The surface this binder covers, on an aminotransferase from Flavobacteriaceae, is a largely hydrophobic patch assembled from loops, strands and a helix. The loops supply aromatic side chains, the helix supplies leucine, isoleucine and methionine, and the strands mix in polar groups. The binder is a three-helix miniprotein of 71 residues.

Target sequence: MNIKTDFNKYYFEINENGKTICKLTSDSNAIGKINYLGDSIEFKTKDKWWEKFQYSIIKNSETIGSINFNWLLDSIITINQKGLEKKYILKINSFKQEFNLYDDNKIHLLKYKKTKGNFSVFEISCEIIKQPEELIDLNELIIYTYYPAFLIMHGTLINQLNGGG

Starting binder sequence: MTEAEKREEEHLLRMSVILMGYVILFGNDEPDLDGMYRALRAQLMRIASPGIDVDAIVATVRAAFEKEAAQ

The predicted pose of the binder on its target:
């Protein structure tokens, strides 16, 4: 899996074996949009200022999860599907230029690592450390967990930190 | 400024500074760490309210980055 990222366009695309499987299609400041296999996936920030570090994950107009950040900007991703709640934590190692995804049993699932590029246009490898046993599609998991990494690296959260005043 | 307002500002400033640090570190293969901490401190000096201990915030964020670098 290879992710091409362009901060100048507020853009990323996820590629598998040289084929684009989905891309971020929205430039709006509060909404990220991705179409994947006929599903519409949206990431929307909460309306209230004390909730600005919270995003809703919306699939086909249904809220299925959330993204929250702690003060170290670990991303806590919660997905609720068919009555089952699954939690993941995405941790940054900025010195190694990587993000690491764990489940709520602390099992390492995915590694996102910068492979080449400059400050604003670069490529990320997604390495599968352990195949998830959950019912969630792997590509959907990558969509839900790369978006918070993109928010951090793009610096989108800086506007929300400063916009509370 | 109340003590509650001060603590909330310190929390938000800490998150802003650690985020700026992540952006710098992730964007550079060979970052100038001393330069980074100077830039983060300078930004805090520009935006922090009077009475905020900027050096304490930088020290807290520096400790977090040093722990991360050791992993």
């Amino acid at each position: 899996m290879n992710i091409k990222t362009d901060f100048n366009k507020y853009y990323f695309e996820i590629n598998e074996n040289g084929k684009t499987i989905c891309k971020l299609t929205s430039d709006s400041n509060a909404i990220g949009k991705i179409n994947y296999l006929g599903d519409s996936i949206e990431f929307k920030t909460k309306d209230k200022w004390w909730e600005k570090f919270q995003y809703s994950i919306i699939k086909n107009s249904e809220t299925i999860g959330s993204i929250n950040f702690n003060w170290l900007l670990d991303s806590i991703i919660t997905i609720n599907q068919k009555g089952l709640e699954k939690k993941y934590i995405l941790k940054i190692n900025s010195f190694k230029q990587e993000f690491n995804l764990y489940d709520d049993n602390k099992i390492h699932l995915l590694k996102y690592k910068k492979t080449k590029g400059n400050f604003s246009v670069f490529e990320i490898s997604c390495e599968i450390i352990k195949q998830p046993e959950e019912l969630i599609d792997l590509n959907e998991l990558i969509i839900y967990t790369y978006y918070p990494a993109f928010l951090i690296m793009h610096g989108t959260l800086i506007n929300q930190l400063n916009g509370g005043g | 400024m109340t003590e509650a307002e001060k603590r909330e500002e310190e929390h938000l400033l800490r998150m802003s500074v650690i985020l700026m640090g992540y952006v710098i570190l992730f964007g550079n293969d060979e970052p100038d760490l001393d330069g980074m901490y100077r830039a983060l401190r300078a930004q805090l000096m520009r935006i922090a309210s009077p009475g905020i201990d900027v050096d304490a915030i930088v020290a807290t964020v520096r400790a977090a980055f040093e722990k991360e670098a050791a992993q």

The binder's first helix makes most of the contacts, reaching from target Phe53 and Trp71 past Leu73 and Ile152 to Gln97 and Phe99. Its third helix lies against target Trp71 and the stretch around Phe95. All structures here are predicted, and each effect comes from comparing modelled interfaces rather than from measurement. Each mutant is built on the best design so far, called the parent sequence, and is judged against it.

The first mutant combines F65V and A69M in the third helix, where Phe65 and Ala69 both touch target Phe95. It is expected to be a much weaker binder, and it cannot be placed reliably on the target. Losing the contact between aromatic rings is a plausible cause, but the effects of the substitutions cannot be separated.

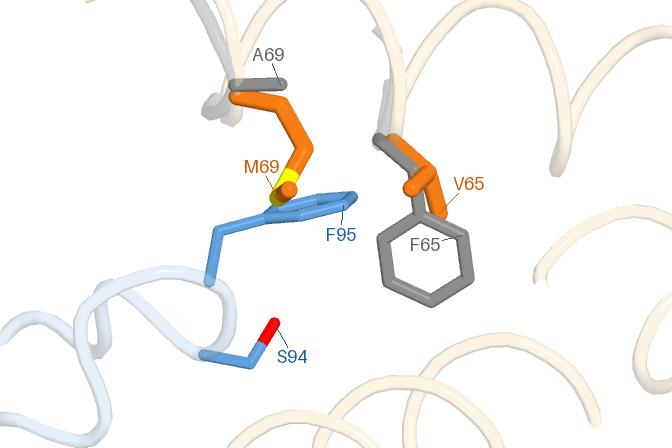
F65V and A69M laid onto the parent's pose, with old side chains in gray, new ones in orange, and target Ser94 and Phe95 in blue. Throughout, dashed lines are the polar contacts of just the one model drawn; only those that persist from model to model count as bonds in the text.

I18W changes a first-helix isoleucine that rests against target Trp71, Leu72 and Leu73. Computed binding goes down sharply. No dependable pose emerges, but the bulky indole probably needs more room than this loop allows.

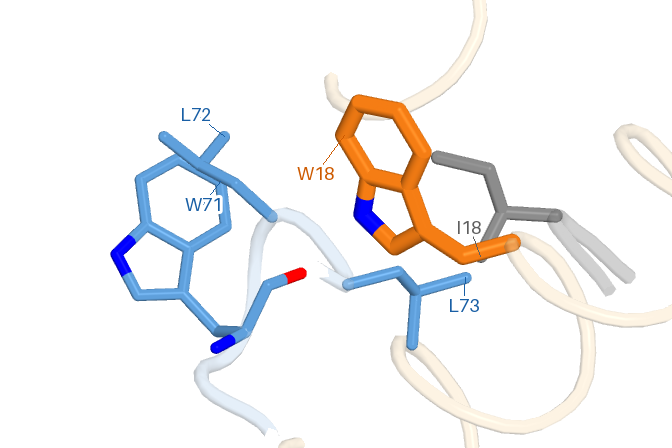
I18W beside target Trp71, Leu72 and Leu73.

Further along that helix, L25H replaces a leucine in contact with target Ser94 and Phe95. The mutant comes out far behind in the prediction, with its placement uncertain. A polar imidazole may be a poor substitute for leucine's hydrocarbon surface next to a phenyl ring.

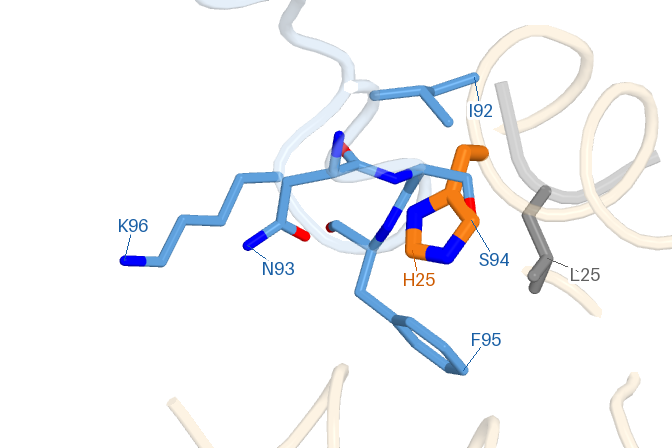
L25H laid onto the parent's pose, near target Ile92, Ser94 and Phe95.

F26Q alters a first-helix residue that touches target Gln97, Glu98, Phe99, Lys114, Ile124 and Met153, and whose backbone hydrogen-bonds to Gln97 and Lys114. The substitution is computed to be strongly unfavorable and gives no trustworthy pose. Glutamine has the same backbone groups, so the likely loss is the ring's hydrophobic packing.

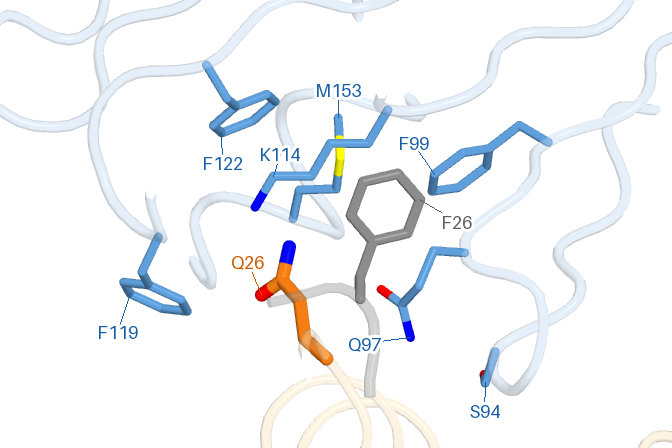
F26Q among target Gln97, Phe99, Lys114 and Met153.

F65Y adds a hydroxyl to the binder ring that meets target Phe95. Computed binding drops steeply, and the new contacts cannot be assigned. The ring may sit too snugly to accept a polar addition, either against the target or within the binder's own fold.

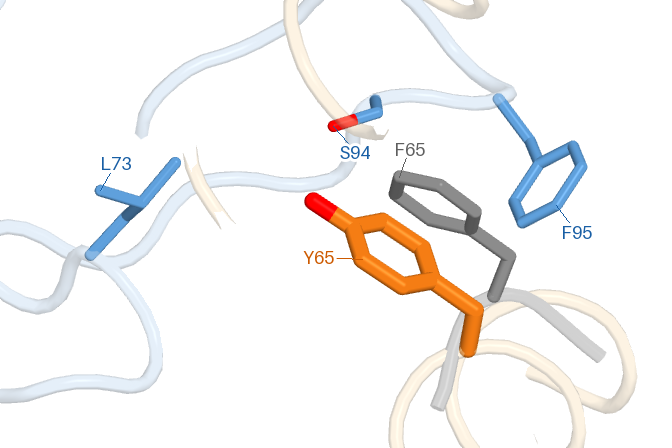
F65Y with target Leu73, Ser94 and Phe95.

L25F puts an aromatic ring in place of the leucine beside target Ser94 and Phe95. This mutant is expected to be a far weaker binder and has no reliable pose. Since phenylalanine is hydrophobic, polarity cannot explain both this result and L25H. The site seems to prefer leucine's branched shape to a flat ring.

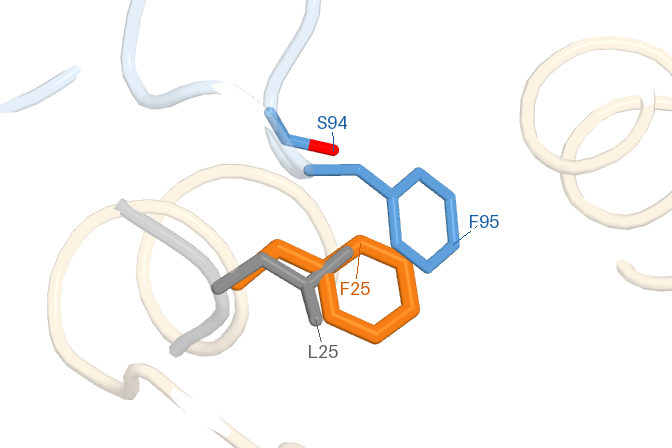
L25F next to target Ser94 and Phe95.

The next mutant pairs M15Y with E68S. In the first helix, Met15 contacts target Phe53, Trp71 and Leu161, while in the third, Glu68 touches target Asn93 and Phe95 and hydrogen-bonds to the backbone and side chain of Ser94. The pair comes out behind in the prediction, without a clear pose. Tyrosine may fit less well than flexible methionine, serine may be too short for glutamate's hydrogen bonds, or both.

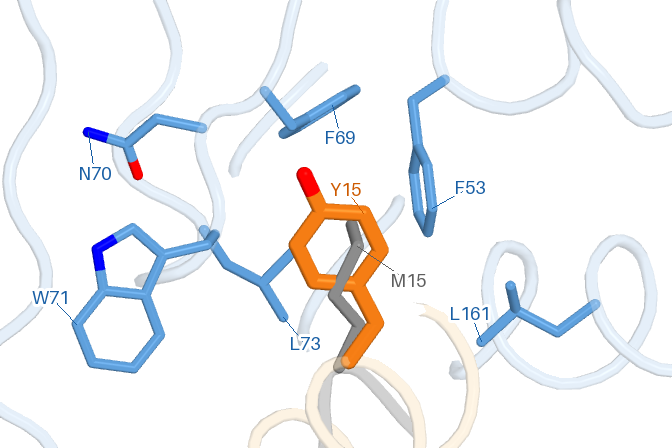
M15Y near target Phe53, Trp71 and Leu161.

Q71W changes the binder's C-terminal residue, whose backbone hydrogen-bonds to target Lys96. It is computed to be unfavorable. The pose is uncertain, and the old backbone contact does not explain why the side chain matters.

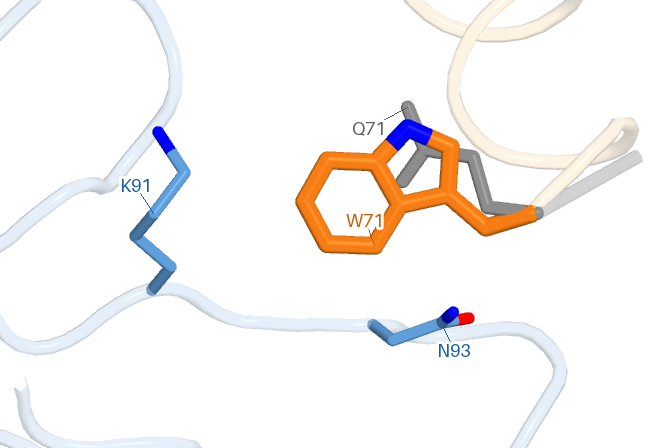
Binder substitution Q71W with target Lys91 and Asn93.

Still on the starting design, I18V trims the isoleucine against target Trp71, Leu72 and Leu73, and A69K lengthens the alanine against target Phe95. Computed binding goes up, and both substitutions enter the parent sequence. Val18 and Lys69 keep their predecessors' partners. Elsewhere, binder Leu19 reaches target Gly155, the backbone of binder Leu25 hydrogen-bonds to target Gln97, and binder Phe26 trades its packing with target Lys114 and Ile124 for Ile92. Valine may let the helix settle differently, or lysine's methylene groups may cover Phe95 better, but neither change is tested alone.

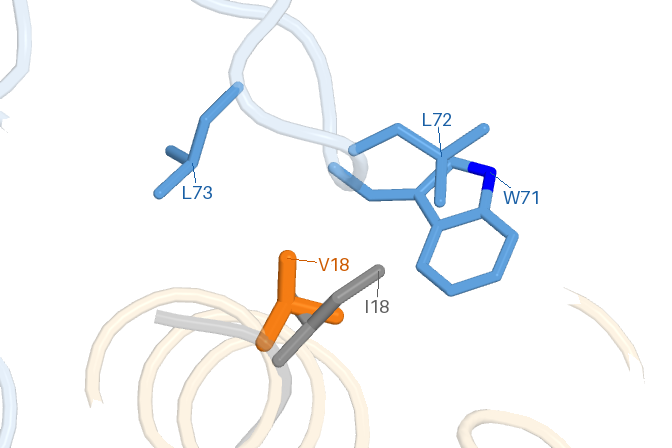
I18V against target Trp71, Leu72 and Leu73.

G27Q adds a side chain at the end of the first helix, where glycine only grazes target Lys114, Asn118 and Phe119. The mutant is expected to be a stronger binder and becomes the parent sequence. Gln27 hydrogen-bonds to the backbone of target Phe119 and lies against Phe119 and Phe122, while binder Leu12 gains contact with target Phe53. Glutamine probably fills unused space, and it also favors a helix more than glycine does.

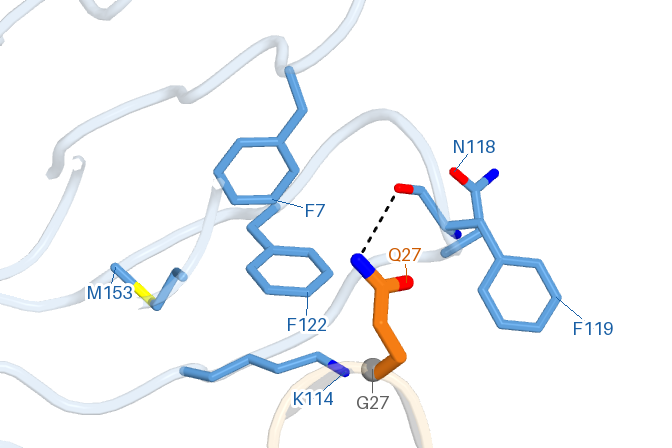
G27Q with target Lys114, Asn118, Phe119 and Phe122.

Y22R replaces a first-helix tyrosine that hydrogen-bonds to the backbone of target Leu72 and touches Leu73, Ile92, Ser94 and Ile152. It comes out ahead in the prediction and is carried forward. Arg22 keeps the Leu72 bond and the contacts with Ile92 and Ile152, and it adds a hydrogen bond to Ser94. Binder Glu68 releases that serine's side chain and bonds through its own backbone to target Asn93. Binder Ala64 now meets target Trp71, and the binder's last residue regains its bond to target Lys96. Arginine appears to suit this mixed site, with a hydrocarbon stem for the isoleucines and a hydrogen-donating tip for the polar groups.

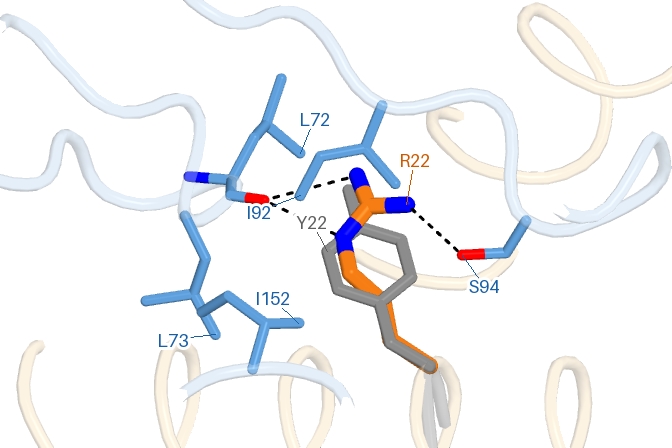
Y22R among target Leu72, Leu73, Ile92, Ser94 and Ile152.

L12M and Q27N change opposite ends of the first helix's contact face. Leu12 touches target Phe53, and Gln27 engages target Phe119 and Phe122. Computed binding is about the same, so the parent sequence stays. Met12 adds contact with target Leu161, while the shorter Asn27 keeps the phenylalanine contacts but loses the hydrogen bond. Either that bond contributes little or the changes offset each other.

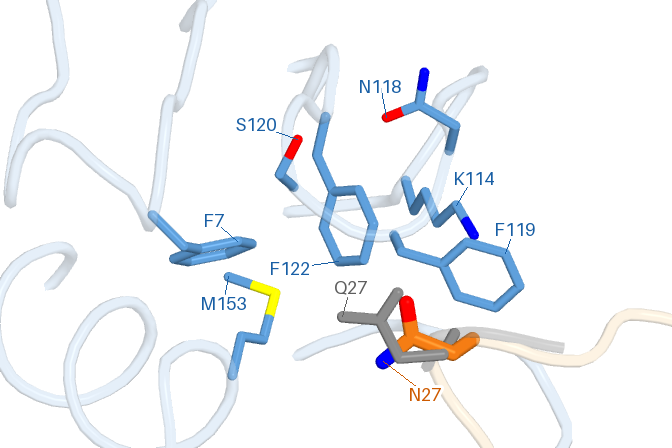
Q27N near target Asn118, Phe119 and Phe122.

E68R reverses the charge of a residue that touches target Asn93 and Phe95, bonds to the backbone of Ser94, and bonds through its own backbone to Asn93. The change is computed to be highly unfavorable. Arg68 instead forms a salt bridge with target Asp74 and a hydrogen bond to the backbone of Ile92. Attractive as these look, they apparently do not replace glutamate's hold on the segment from Asn93 to Phe95.

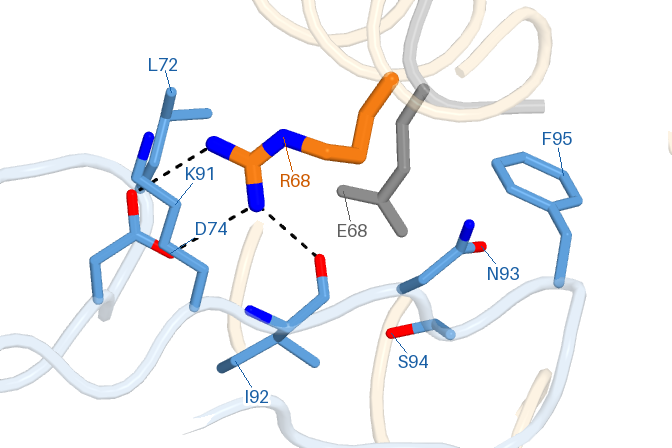
E68R with target Asp74, Ile92, Asn93, Ser94 and Phe95.

L12Y swaps the leucine beside target Phe53 for tyrosine. The mutant comes out about level in the prediction and is not kept. Tyr12 touches the same phenylalanine, so the larger side chain seems to add nothing useful.

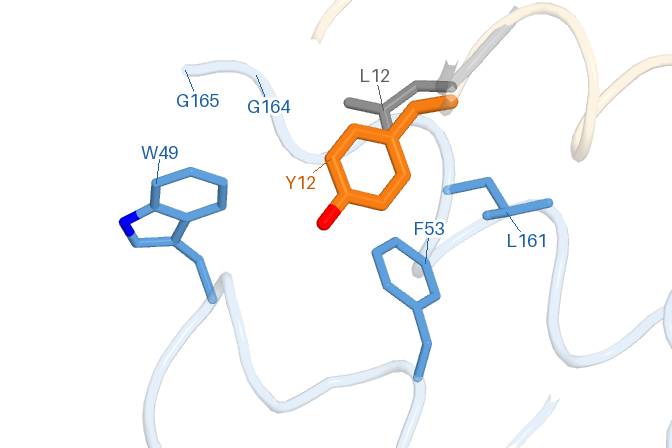
L12Y near target Trp49, Phe53 and Leu161.

L12F replaces that same leucine, in contact with target Phe53, with a ring that has no hydroxyl. Computed binding is essentially unchanged, and leucine stays. Phe12 leaves Phe53 for target Trp49 and Leu161, and binder Leu19 loses target Gly155. Changing partners at so little cost suggests a tolerant position at the rim of the interface.

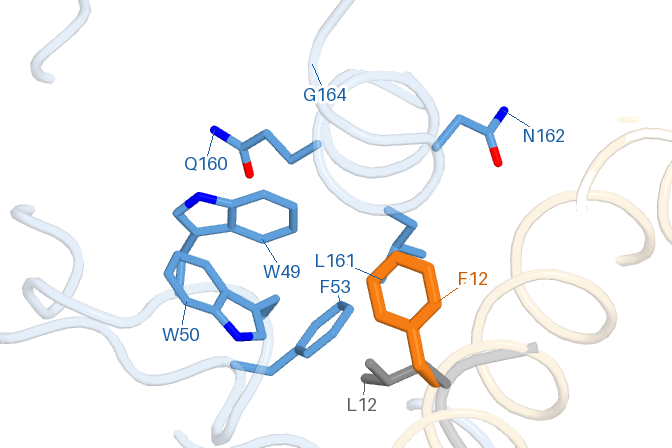
L12F with target Trp49, Phe53 and Leu161.

F65I exchanges the ring against target Phe95 for a branched aliphatic side chain. The mutant is expected to be a much weaker binder. Ile65 still touches Phe95, but binder Leu19, Arg22 and Phe26 lose target Gly155, Ile152 and Ile92, respectively, while Phe26 regains packing with Lys114. Taken with the valine and tyrosine mutants, this suggests that phenylalanine's exact shape matters, perhaps because it also helps position the first helix.

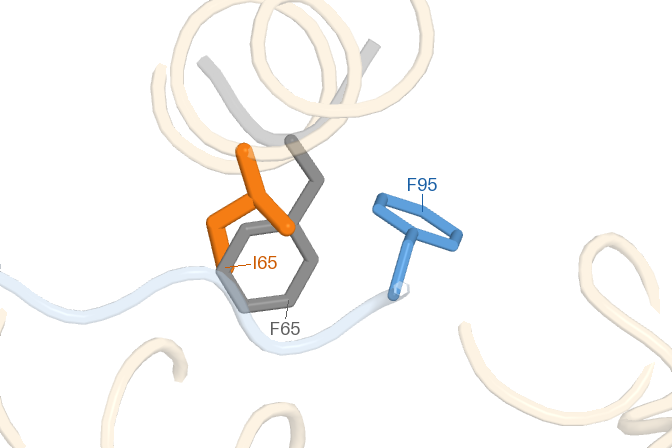
F65I beside target Phe95.

L12F returns in combination with the third-helix substitution A64L. In the parent sequence, Leu12 touches target Phe53 and Ala64 touches target Trp71. Computed binding goes far down. Phe12 meets target Leu161, Leu64 meets target Trp71 and Leu72, and binder Arg22 gains target Leu73. However, the backbones of binder Asn28 and Glu68 lose their hydrogen bonds to target Gln97 and Asn93. Because L12F alone is neutral, A64L is the likely cause, its bulk perhaps nudging the binder out of position.

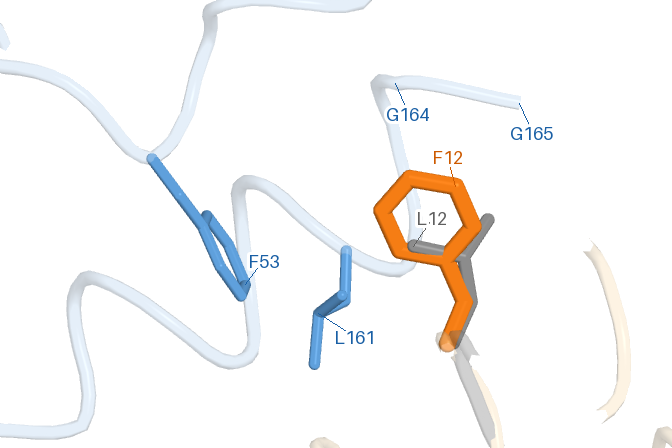
L12F, from the mutant that also carries A64L, near target Phe53 and Leu161.

A64F, on its own, puts a ring in place of the methyl group touching target Trp71. It comes out behind in the prediction. Phe64 contacts target Leu72 instead, binder Thr60 loses target Trp71, and the bond from binder Glu68 to target Asn93 disappears again. Both larger residues tried at position 64 point to a gap best suited to a small side chain.

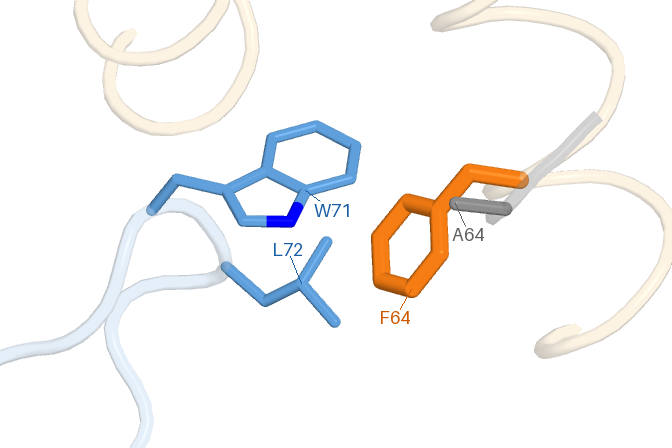
A64F beside target Trp71 and Leu72.

R14W replaces a first-helix arginine that lies against target Trp71. The substitution is computed to be very unfavorable. Trp14 keeps that contact, but binder Val18 and Thr60 both lose theirs with Trp71, and binder Leu19 loses target Gly155. The new indole may engage the target's tryptophan at the expense of the residues that otherwise surround it.

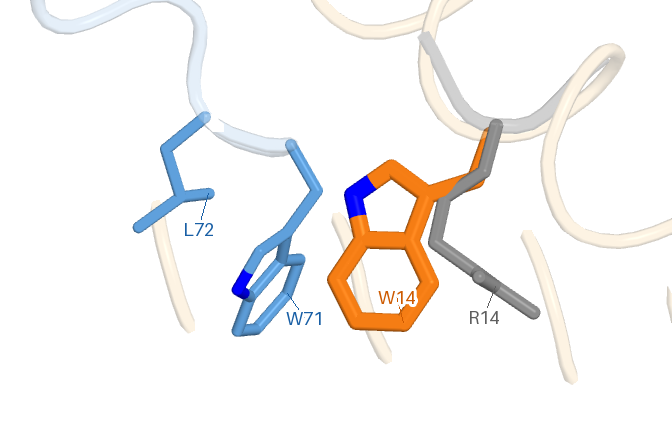
R14W with target Trp71 and Leu72.

The best design overall carries I18V, Y22R, G27Q and A69K. It is expected to be a far stronger binder than the starting design, and its interface is predicted with confidence.

Final binder sequence: MTEAEKREEEHLLRMSVVLMGRVILFQNDEPDLDGMYRALRAQLMRIASPGIDVDAIVATVRAAFEKEKAQ

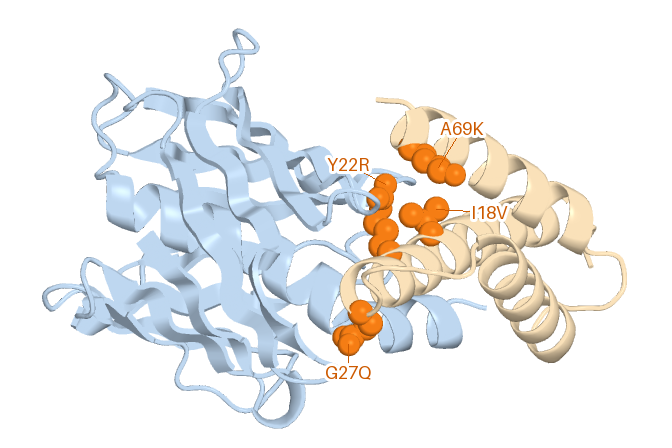
The whole final complex, with the target in pale blue, the binder in pale orange, and side chains that differ from the start as orange spheres.

Against this target, the predictions favor a first helix with a closely fitted hydrophobic face. Binder Met15 and Leu19 cover the area around target Leu161, a compact branched residue at position 18 fits the Trp71 loop, leucine at 25 meets target Phe95, and phenylalanine at 26 sits by target Phe99 and Met153. Long polar side chains are favored where they can both pack and hydrogen-bond, as with arginine at 22 and glutamine at 27, although asparagine may also serve at 27. On the third helix, the preferred set is alanine at 64, phenylalanine at 65 and glutamate at 68. Lysine at 69 and valine at 18 are supported only as a pair.

The predictions argue against tryptophan at binder positions 14, 18 and 71, rings at 25, added bulk at 64, replacing the phenylalanines at 26 or 65, and reversing the charge at 68. Position 12 accepts several large side chains without a computed gain. Overall, the modelled interface favors filling open space near target Phe119 while preserving the close fit around target Trp71 and Phe95.